Engineer: The target is the KANL3/Tex30 alpha/beta hydrolase-like domain-containing protein.

Target sequence: MTEILWTRPEGECLGTLVLAHGAGAPMDANFMNRYAEAAALNGIAVARFEFGYMAKRRETGKKSPPPRADKLIGEYQKAVQLILENAEGPVLIGGKSMGGRVAAMLAGGESLPKRVLGVVCLGYPFHAIGKSDLADWRVEPLQNAQRPIFIAQGDRDQMGNQSEVQAVDLPETISIDWLEDGNHDLAPRGASPATWNGNIEQSAAKTAEFLKSLID

Starting minibinder: MSKEMRELIEFQLKNWDNEEAFNKYEMKYLSILEDAPDEEFKKAKKFFEKLDEIVREEKKRRQ

This is the structural model for those sequences.
């Protein structure tokens, strides 16, 4: 059973982001809460949902791994259909890690409403840890997407750091904002002048800039 | 019990209530499953479900 968790701006709403969680954390994990709050401060309403395996984990307390990413596309599509009934303005879809990748895969299909203008990925999982050969990279969703994609990526992300990703040709419709000293959660190391909250706030502000660029 | 399973059990028990540690767990182990072929996925699913069972039982014993 999918429950929608809304975080709405207090002022003018520029649009709505449908936001999926990552593989191992629920829709209300600290990262998800802080990002949703920061996005709302920038005028973006955030609608969060849980994939069925995570909702079941919440109900039972038993951890089960996610289905393969391609098995989650249908659930994402149903969540978009449901959320659009109450969404304000233009729409972005996206997510943290796995959730963002599934959103990008959905954007490669023909069923996305025109109202969905773009995709937001927070820590895109370019490859699994230790799978550095380019044949193992998950670039196909980015190549096939029929909407622009904005990626907020930690520059130390073990699933795609800045030097690795800059060496790969990506479509011109992909834009990346690098978060200073950020890991897969955009979190810097303790000695860094960057902060976790600062990186999350930057990613949210850049999400709003991305949305504005698409509505002209 | 394999060395890998023991290390994962100890990691989870040490980090049960730590969101940062669970995100590292996600990145290290669960992200591989996103693309696993059917046979590999089935084996990995059994492995992680067994790991979860062991960790939950040990946590109950420690209470």
């Amino acid at each position: 059973m999918t429950e929608i968790l809304w975080t709405r701006p207090e002022g003018e709403c520029l649009g709505t982001l449908v936001l999926a969680h990552g593989a191992g954390a629920p829709m209300d994990a600290n990262f998800m809460n802080r990002y949703a709050e920061a996005a709302a401060l920038n005028g973006i309403a955030v609608a969060r949902f849980e994939f069925g395996y995570m909702a079941k984990r919440r109900e039972t307390g038993k951890k089960s791994p996610p289905p393969r990413a391609d098995k989650l596309i249908g659930e994402y599509q149903k969540a978009v259909q449901l959320i659009l009934e109450n969404a304000e303005g233009p729409v972005l879809i996206g997510g943290k890690s796995m959730g963002g990748r599934v959103a990008a895969m959905l954007a490669g299909g023909e069923s996305l409403p025109k109202r969905v203008l773009g995709v937001v990925c927070l820590g895109y999982p370019f490859h699994a840890i230790g799978k550095s050969d380019l044949a193992d990279w998950r670039v196909e969703p980015l190549q096939n997407a029929q909407r622009p994609i904005f990626i907020a990526q930690g520059d130390r992300d073990q699933m795609g750091n800045q030097s690795e990703v800059q060496a790969v040709d990506l479509p011109e419709t992909i834009s990346i904002d690098w978060l200073e000293d950020g890991n897969h959660d955009l979190a810097p190391r303790g000695a860094s002048p960057a902060t976790w909250n600062g990186n999350i706030e930057q990613s949210a502000a850049k999400t709003a800039e991305f949305l504005k660029s698409l509505i002209d | 019990m394999s060395k890998e399973m023991r290390e994962l059990i100890e990691f989870q028990l040490k980090n049960w209530d730590n969101e940062e540690a669970f995100n590292k767990y996600e990145m290290k182990y669960l992200s591989i499953l996103e693309d696993a072929p059917d046979e590999e996925f089935k084996k990995a699913k059994k492995f992680f479900e067994k790991l979860d069972e062991i960790v939950r039982e040990e946590k109950k014993r420690r209470q």

Analyst: All structures and binding effects here are computed, not measured.

Engineer: What does p.Leu33Phe + p.Glu49Gln do to the binder?

Analyst: The calculation disfavors it. At the start, Leu33 in helix 2 rests against target Pro65, and Glu49 in helix 3 hydrogen-bonds to target Ser64. The variant has no reliable placement, so whether the bulkier ring or the lost charge matters is unclear.

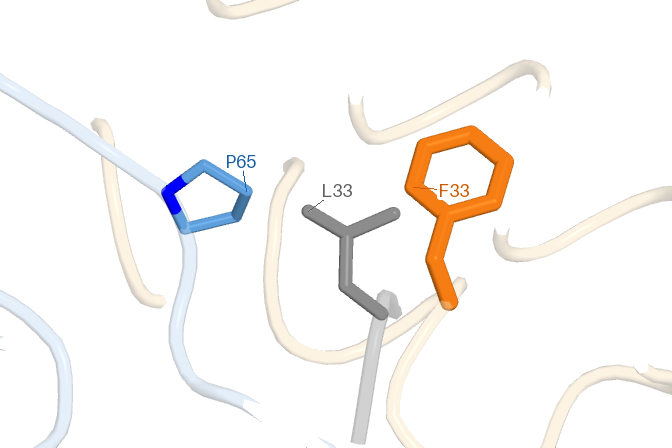
p.Leu33Phe beside target Pro65, with the old side chain gray, the new one orange and target residues blue. The close-ups each come from a single predicted structure, whose polar contacts are dashed; only those that persist from model to model count as bonds in the text.

Engineer: And p.Asp35Lys + p.Asp38Gln?

Analyst: This pair is disfavored. Binder Asp35 forms salt bridges with target Arg101 and Arg138, and binder Asp38 with target Arg68. Reversing one charge and removing the other plausibly spoils that pairing, and no dependable pose emerges.

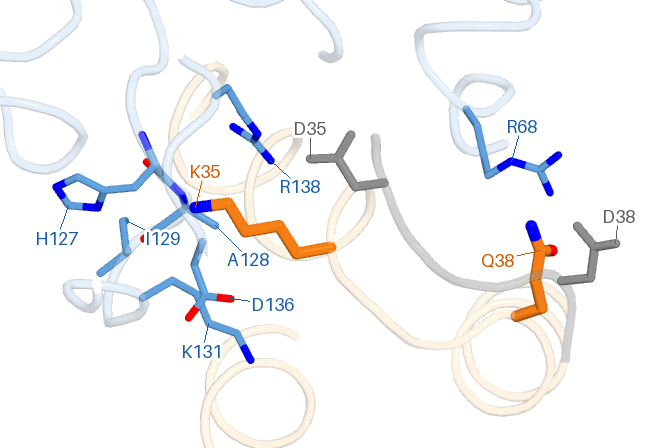
p.Asp35Lys + p.Asp38Gln overlaid on the earlier pose, near target Arg68 and Arg138.

Engineer: How about p.Glu19Arg + p.Glu26Met + p.Ser31Glu + p.Glu49Pro?

Analyst: Disfavored, with the docking uncertain. In the starting binder, Glu19 grazes target Ala29, Glu26 lies against target Gly24, and Ser31's backbone hydrogen-bonds to target Arg138. Proline cannot reproduce Glu49's side-chain bond and may distort helix 3, though no edit is isolated.

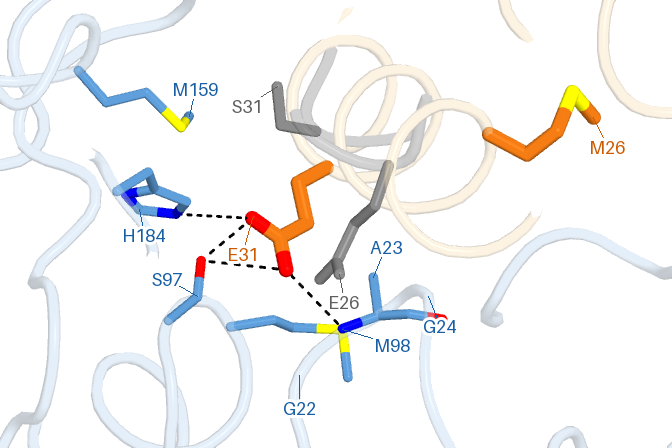
p.Ser31Glu and p.Glu26Met, with target Gly24, Met98, Met159 and His184.

Engineer: What about p.Asp38Gln alone?

Analyst: The calculation disfavors that single edit. Glutamine is longer and neutral, so it cannot replace the salt bridge to target Arg68. No trustworthy pose remains, suggesting that the charge helps anchor this design.

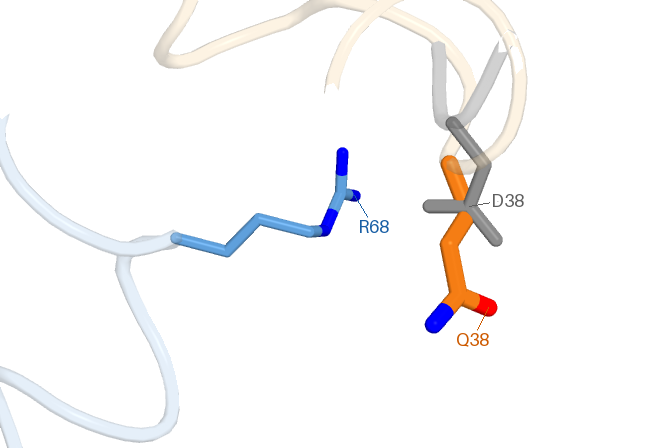
p.Asp38Gln beside target Arg68.

Engineer: And p.Lys28His + p.Asp35Ala + p.Asp38Asn + p.Glu49Arg?

Analyst: It is disfavored, leaving the start as the running best. Binder Lys28 only brushes target Ile129, but the other edits remove acids that engage the target's arginines and Ser64. That may explain why the variant cannot be placed reliably.

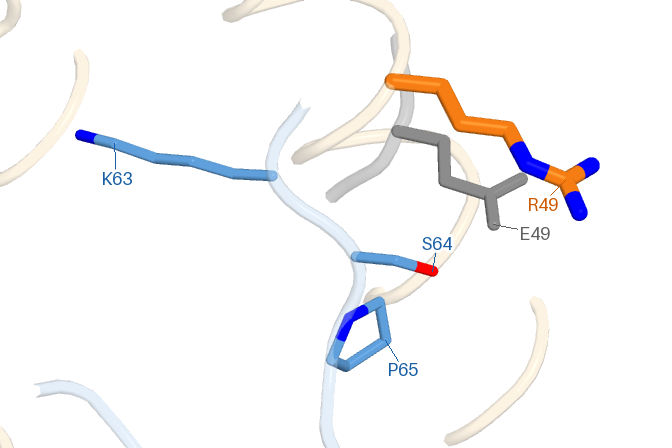
p.Glu49Arg overlaid on the earlier pose, near target Lys63, Ser64 and Pro65.

Engineer: How does p.Glu19Leu + p.Leu33Ile fare?

Analyst: It comes out disfavored, with no settled pose. Binder Glu19 has little contact to lose. Isoleucine branches nearer the backbone than Leu33 and might fit target Pro65 less well, but the edits cannot be separated.

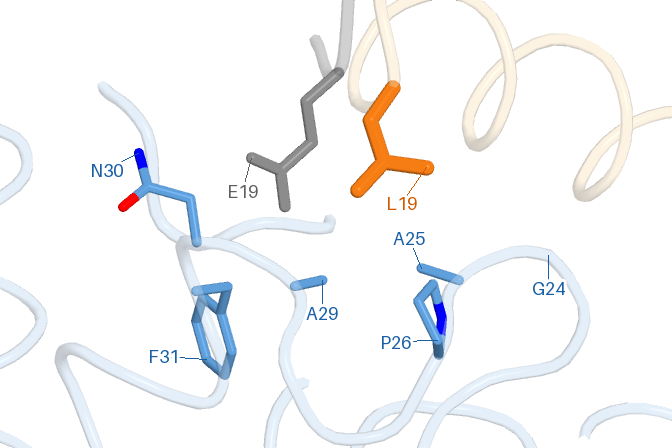
p.Glu19Leu near target Ala29, Asn30 and Phe31.

Engineer: What happens with p.Asn23Asp + p.Met27Leu + p.Phe41Arg + p.Phe48Tyr?

Analyst: The calculation favors it, and it becomes the running best. Binder Tyr48 lies against target Lys63 and Pro65, where phenylalanine had no lasting contact. Binder Arg41 gives up some proline packing, stays against target Arg68 and hydrogen-bonds to target Pro66's backbone. Binder Leu27 keeps target Ile129 but leaves Met159 and His184, while binder position 23 loses a faint touch on target Ala25.

Elsewhere, binder Glu26 and Glu40 gain salt bridges to target Lys63 and Lys131, while Asp38's bridge drops out. The new contacts may outweigh the losses, but no single edit can be credited.

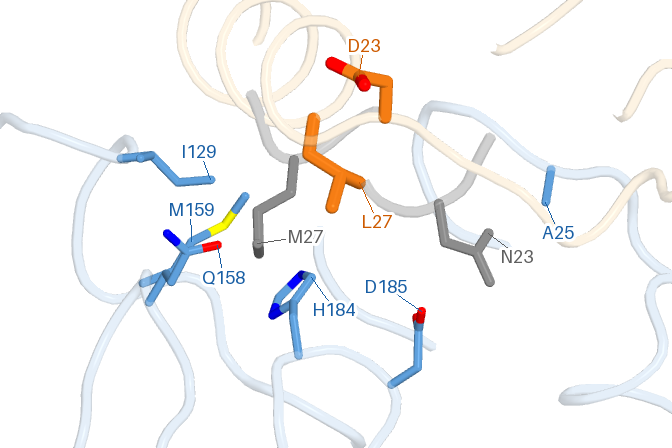
p.Met27Leu and p.Asn23Asp, with target Ala25, Ile129, Met159 and His184.

Engineer: From there, p.Glu20Arg + p.Glu26Lys + p.Asp35Glu + p.Arg41Met?

Analyst: Strongly disfavored, with no credible pose. Binder Lys26 would put a like charge beside target Lys63, and Met41 lacks arginine's hydrogen-bonding group. Binder Glu20's contacts with target Ala29 and Asn30 are also at risk, while Glu35 keeps its charge but reaches farther.

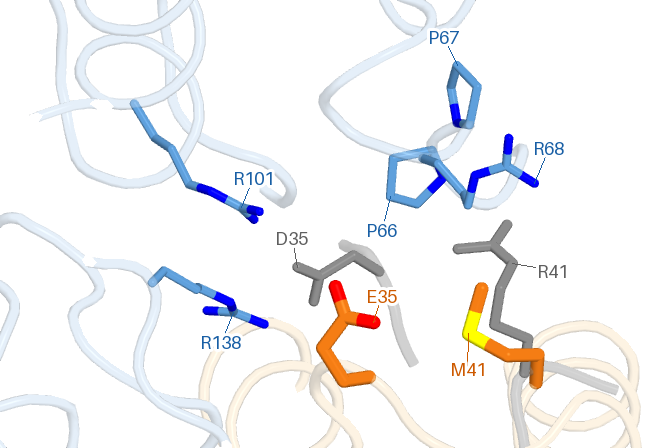
p.Asp35Glu and p.Arg41Met overlaid on the earlier pose, near target Pro66, Arg68, Arg101 and Arg138.

Engineer: What about p.Phe11Lys + p.Gln12Met?

Analyst: This pair is strongly favored and joins the running best. Neither new helix 1 residue holds a target contact, and previously only Gln12 grazed target Lys63. The pose shifts: binder Glu4 replaces Glu40 opposite target Lys131, Ala44 meets target Pro65 and Tyr48 adds target Ser64. Binder Glu34 loses a backbone bond to target Ala69. The benefit seems indirect, since the edited residues' contacts do not explain it.

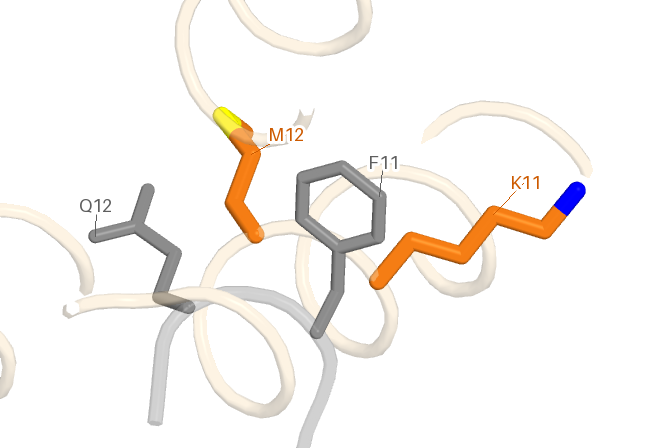
p.Gln12Met and p.Phe11Lys, with the old binder overlaid on the new pose and no target residue close enough to draw.

Engineer: And p.Glu26Pro + p.Glu34Asp?

Analyst: The calculation disfavors it heavily. Binder Pro26 loses the salt bridge to target Lys63 and may strain helix 2. The shorter Asp34 keeps target Arg101 and Met98 and regains the Ala69 bond, but loses Arg138. The pose moves, and binder Glu4's bridge goes too. The lost charge pairs probably outweigh the contacts gained.

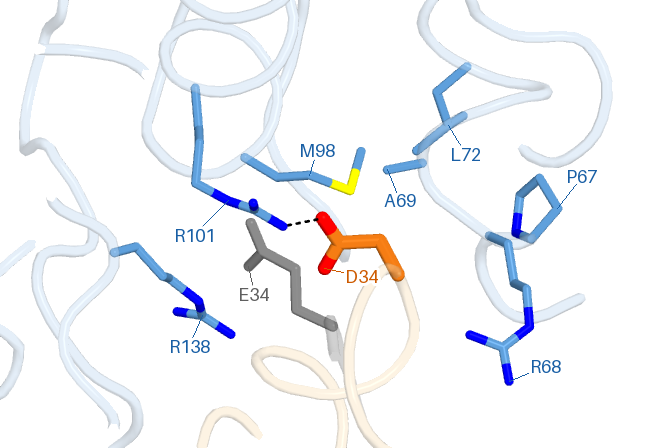
p.Glu34Asp among target Arg68, Ala69, Met98, Arg101 and Arg138.

Engineer: How about p.Lys28Arg + p.Glu34Arg + p.Asp38Ser + p.Asp52Ala?

Analyst: It is strongly disfavored and cannot be docked with confidence. Binder Arg34 would face target Arg101 and Arg138, suggesting repulsion, and Ser38 cannot keep the bridge to target Arg68, present again in the running best. The other edits alter residues resting on target Ile129 and Lys62.

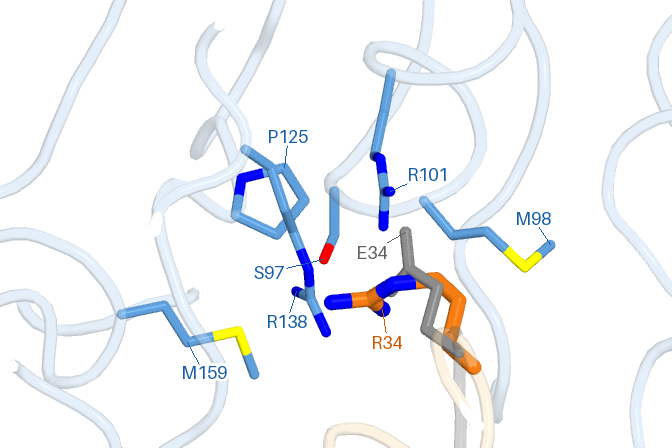
p.Glu34Arg overlaid on the earlier pose, near target Met98, Arg101 and Arg138.

Engineer: What does p.Tyr29Phe do?

Analyst: It is favored, so the running best takes it on. Removing the hydroxyl changes a helix 2 residue with no lasting target contact before or after. Binder Leu33, Glu34 and Asp35 gain packing against target Pro65, Arg101 and Arg138, respectively, while Ala44 and Asp52 lose some. Perhaps the helix seats better.

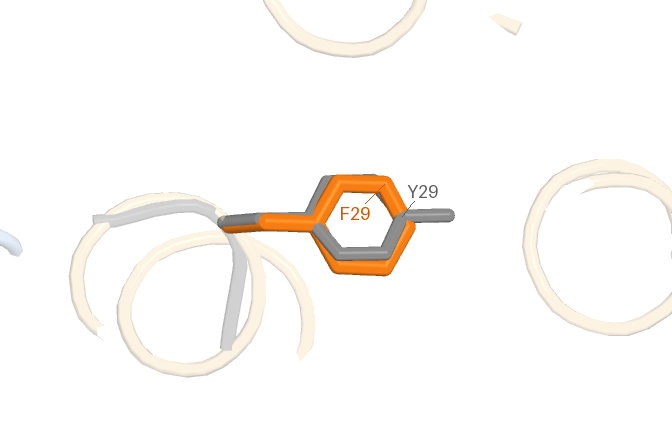
p.Tyr29Phe, with no target residue near enough to draw.

Engineer: And p.Glu26Arg + p.Arg41Leu + p.Glu49His + p.Asp52Ser?

Analyst: The calculation strongly disfavors this set and finds no reliable pose. Binder Glu26, Glu49 and Asp52 all make polar contacts with target Lys63 or Ser64, and Arg41 lies along target Arg68. Trading those acids away plausibly loosens the hold on this lysine-rich loop.

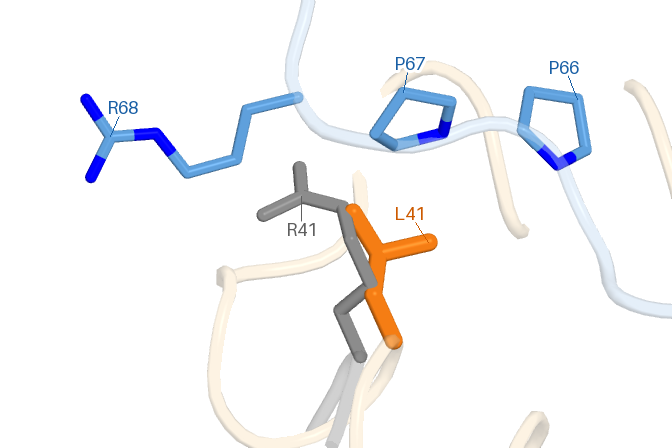
p.Arg41Leu overlaid on the earlier pose, near target Pro66, Pro67 and Arg68.

Engineer: What about p.Asp35Ile + p.Tyr48Gln?

Analyst: Disfavored by a wide margin, with the placement uncertain. Binder Ile35 cannot pair with the target's arginines, and Gln48 lacks the ring that covers target Lys63, Ser64 and Pro65. Either loss could be responsible.

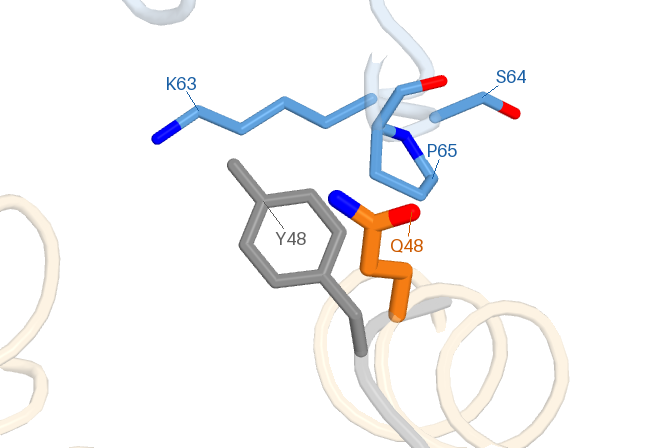
p.Tyr48Gln overlaid on the earlier pose, near target Lys63, Ser64 and Pro65.

Engineer: How does p.Glu26Trp + p.Lys28Leu + p.Asp35Trp + p.Lys45Tyr fare?

Analyst: It is heavily disfavored, with no dependable pose. The tryptophans replace salt-bridging acids, and binder Lys28 and Lys45 already rest on target Ile129 and Pro65. Hydrophobic bulk seems a poor substitute for matched charges here.

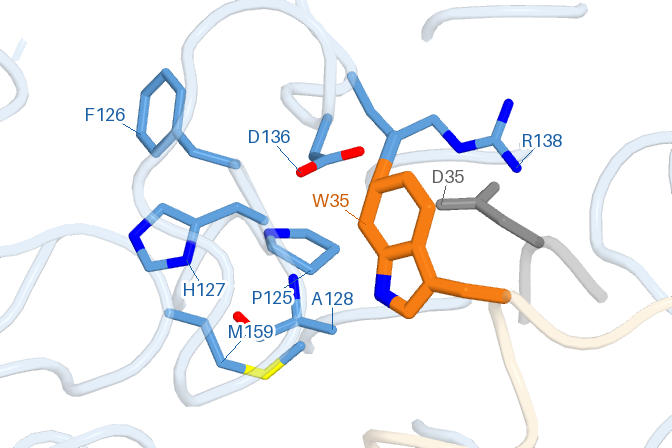
p.Asp35Trp near target Pro125, Ala128 and Arg138.

Engineer: And p.Glu4Asp + p.Glu26Gln + p.Lys28Phe + p.Glu49Tyr?

Analyst: The calculation disfavors it strongly. The shorter binder Asp4 loses target Lys131, and neutral Gln26 merely skims target Gly24 and Lys63. Binder Phe28 keeps target Ile129, while Tyr49 swaps the bond to target Ser64 for packing on Pro65. That packing apparently cannot repay the lost polar contacts.

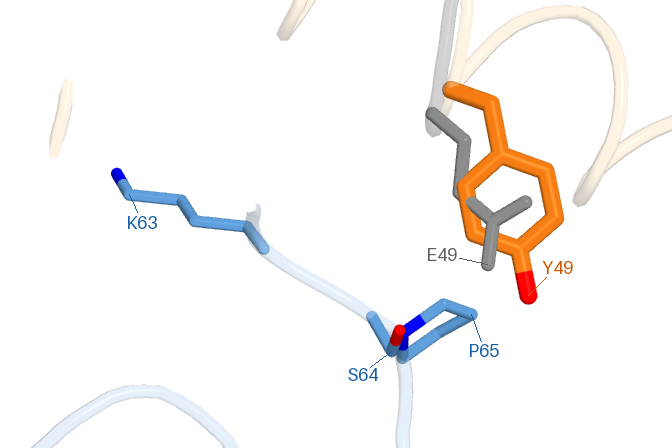
p.Glu49Tyr beside target Lys63, Ser64 and Pro65.

Engineer: Which design is best overall?

Analyst: The one carrying p.Phe11Lys + p.Gln12Met + p.Asn23Asp + p.Met27Leu + p.Tyr29Phe + p.Phe41Arg + p.Phe48Tyr. It is strongly favored over the start, with a confidently predicted interface.

Its sequence: MSKEMRELIEKMLKNWDNEEAFDKYELKFLSILEDAPDEERKKAKKFYEKLDEIVREEKKRRQ

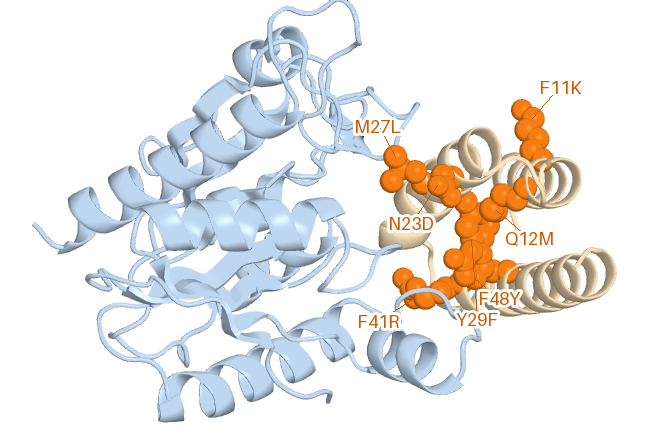
The final complex, with the target pale blue, the binder pale orange and side chains changed from the start as orange spheres.

Engineer: What does this target want from a binder?

Analyst: The predictions favor acids facing its basic residues: binder Glu34 and Asp35 against target Arg101 and Arg138, Asp38 against Arg68, Glu26 against Lys63, and Glu4 against Lys131. Along the target loop from Lys62 to Arg68, they favor hydrogen bonds from binder Glu49 and Asp52, with packing from Leu33, Tyr48 and the long side chains of Arg41, Lys45 and Arg56. Binder Leu27, Lys28 and Ser31 cover target Ile129, the small serine bonding to its backbone. Positions without direct contact can matter too, as Phe29 shows.

The predictions argue against neutralizing or reversing those acids, shortening Glu4 or Glu34, and putting prolines in the contacting helices. Most of that evidence comes from combined edits, and only Asp38 among the acids is tested alone.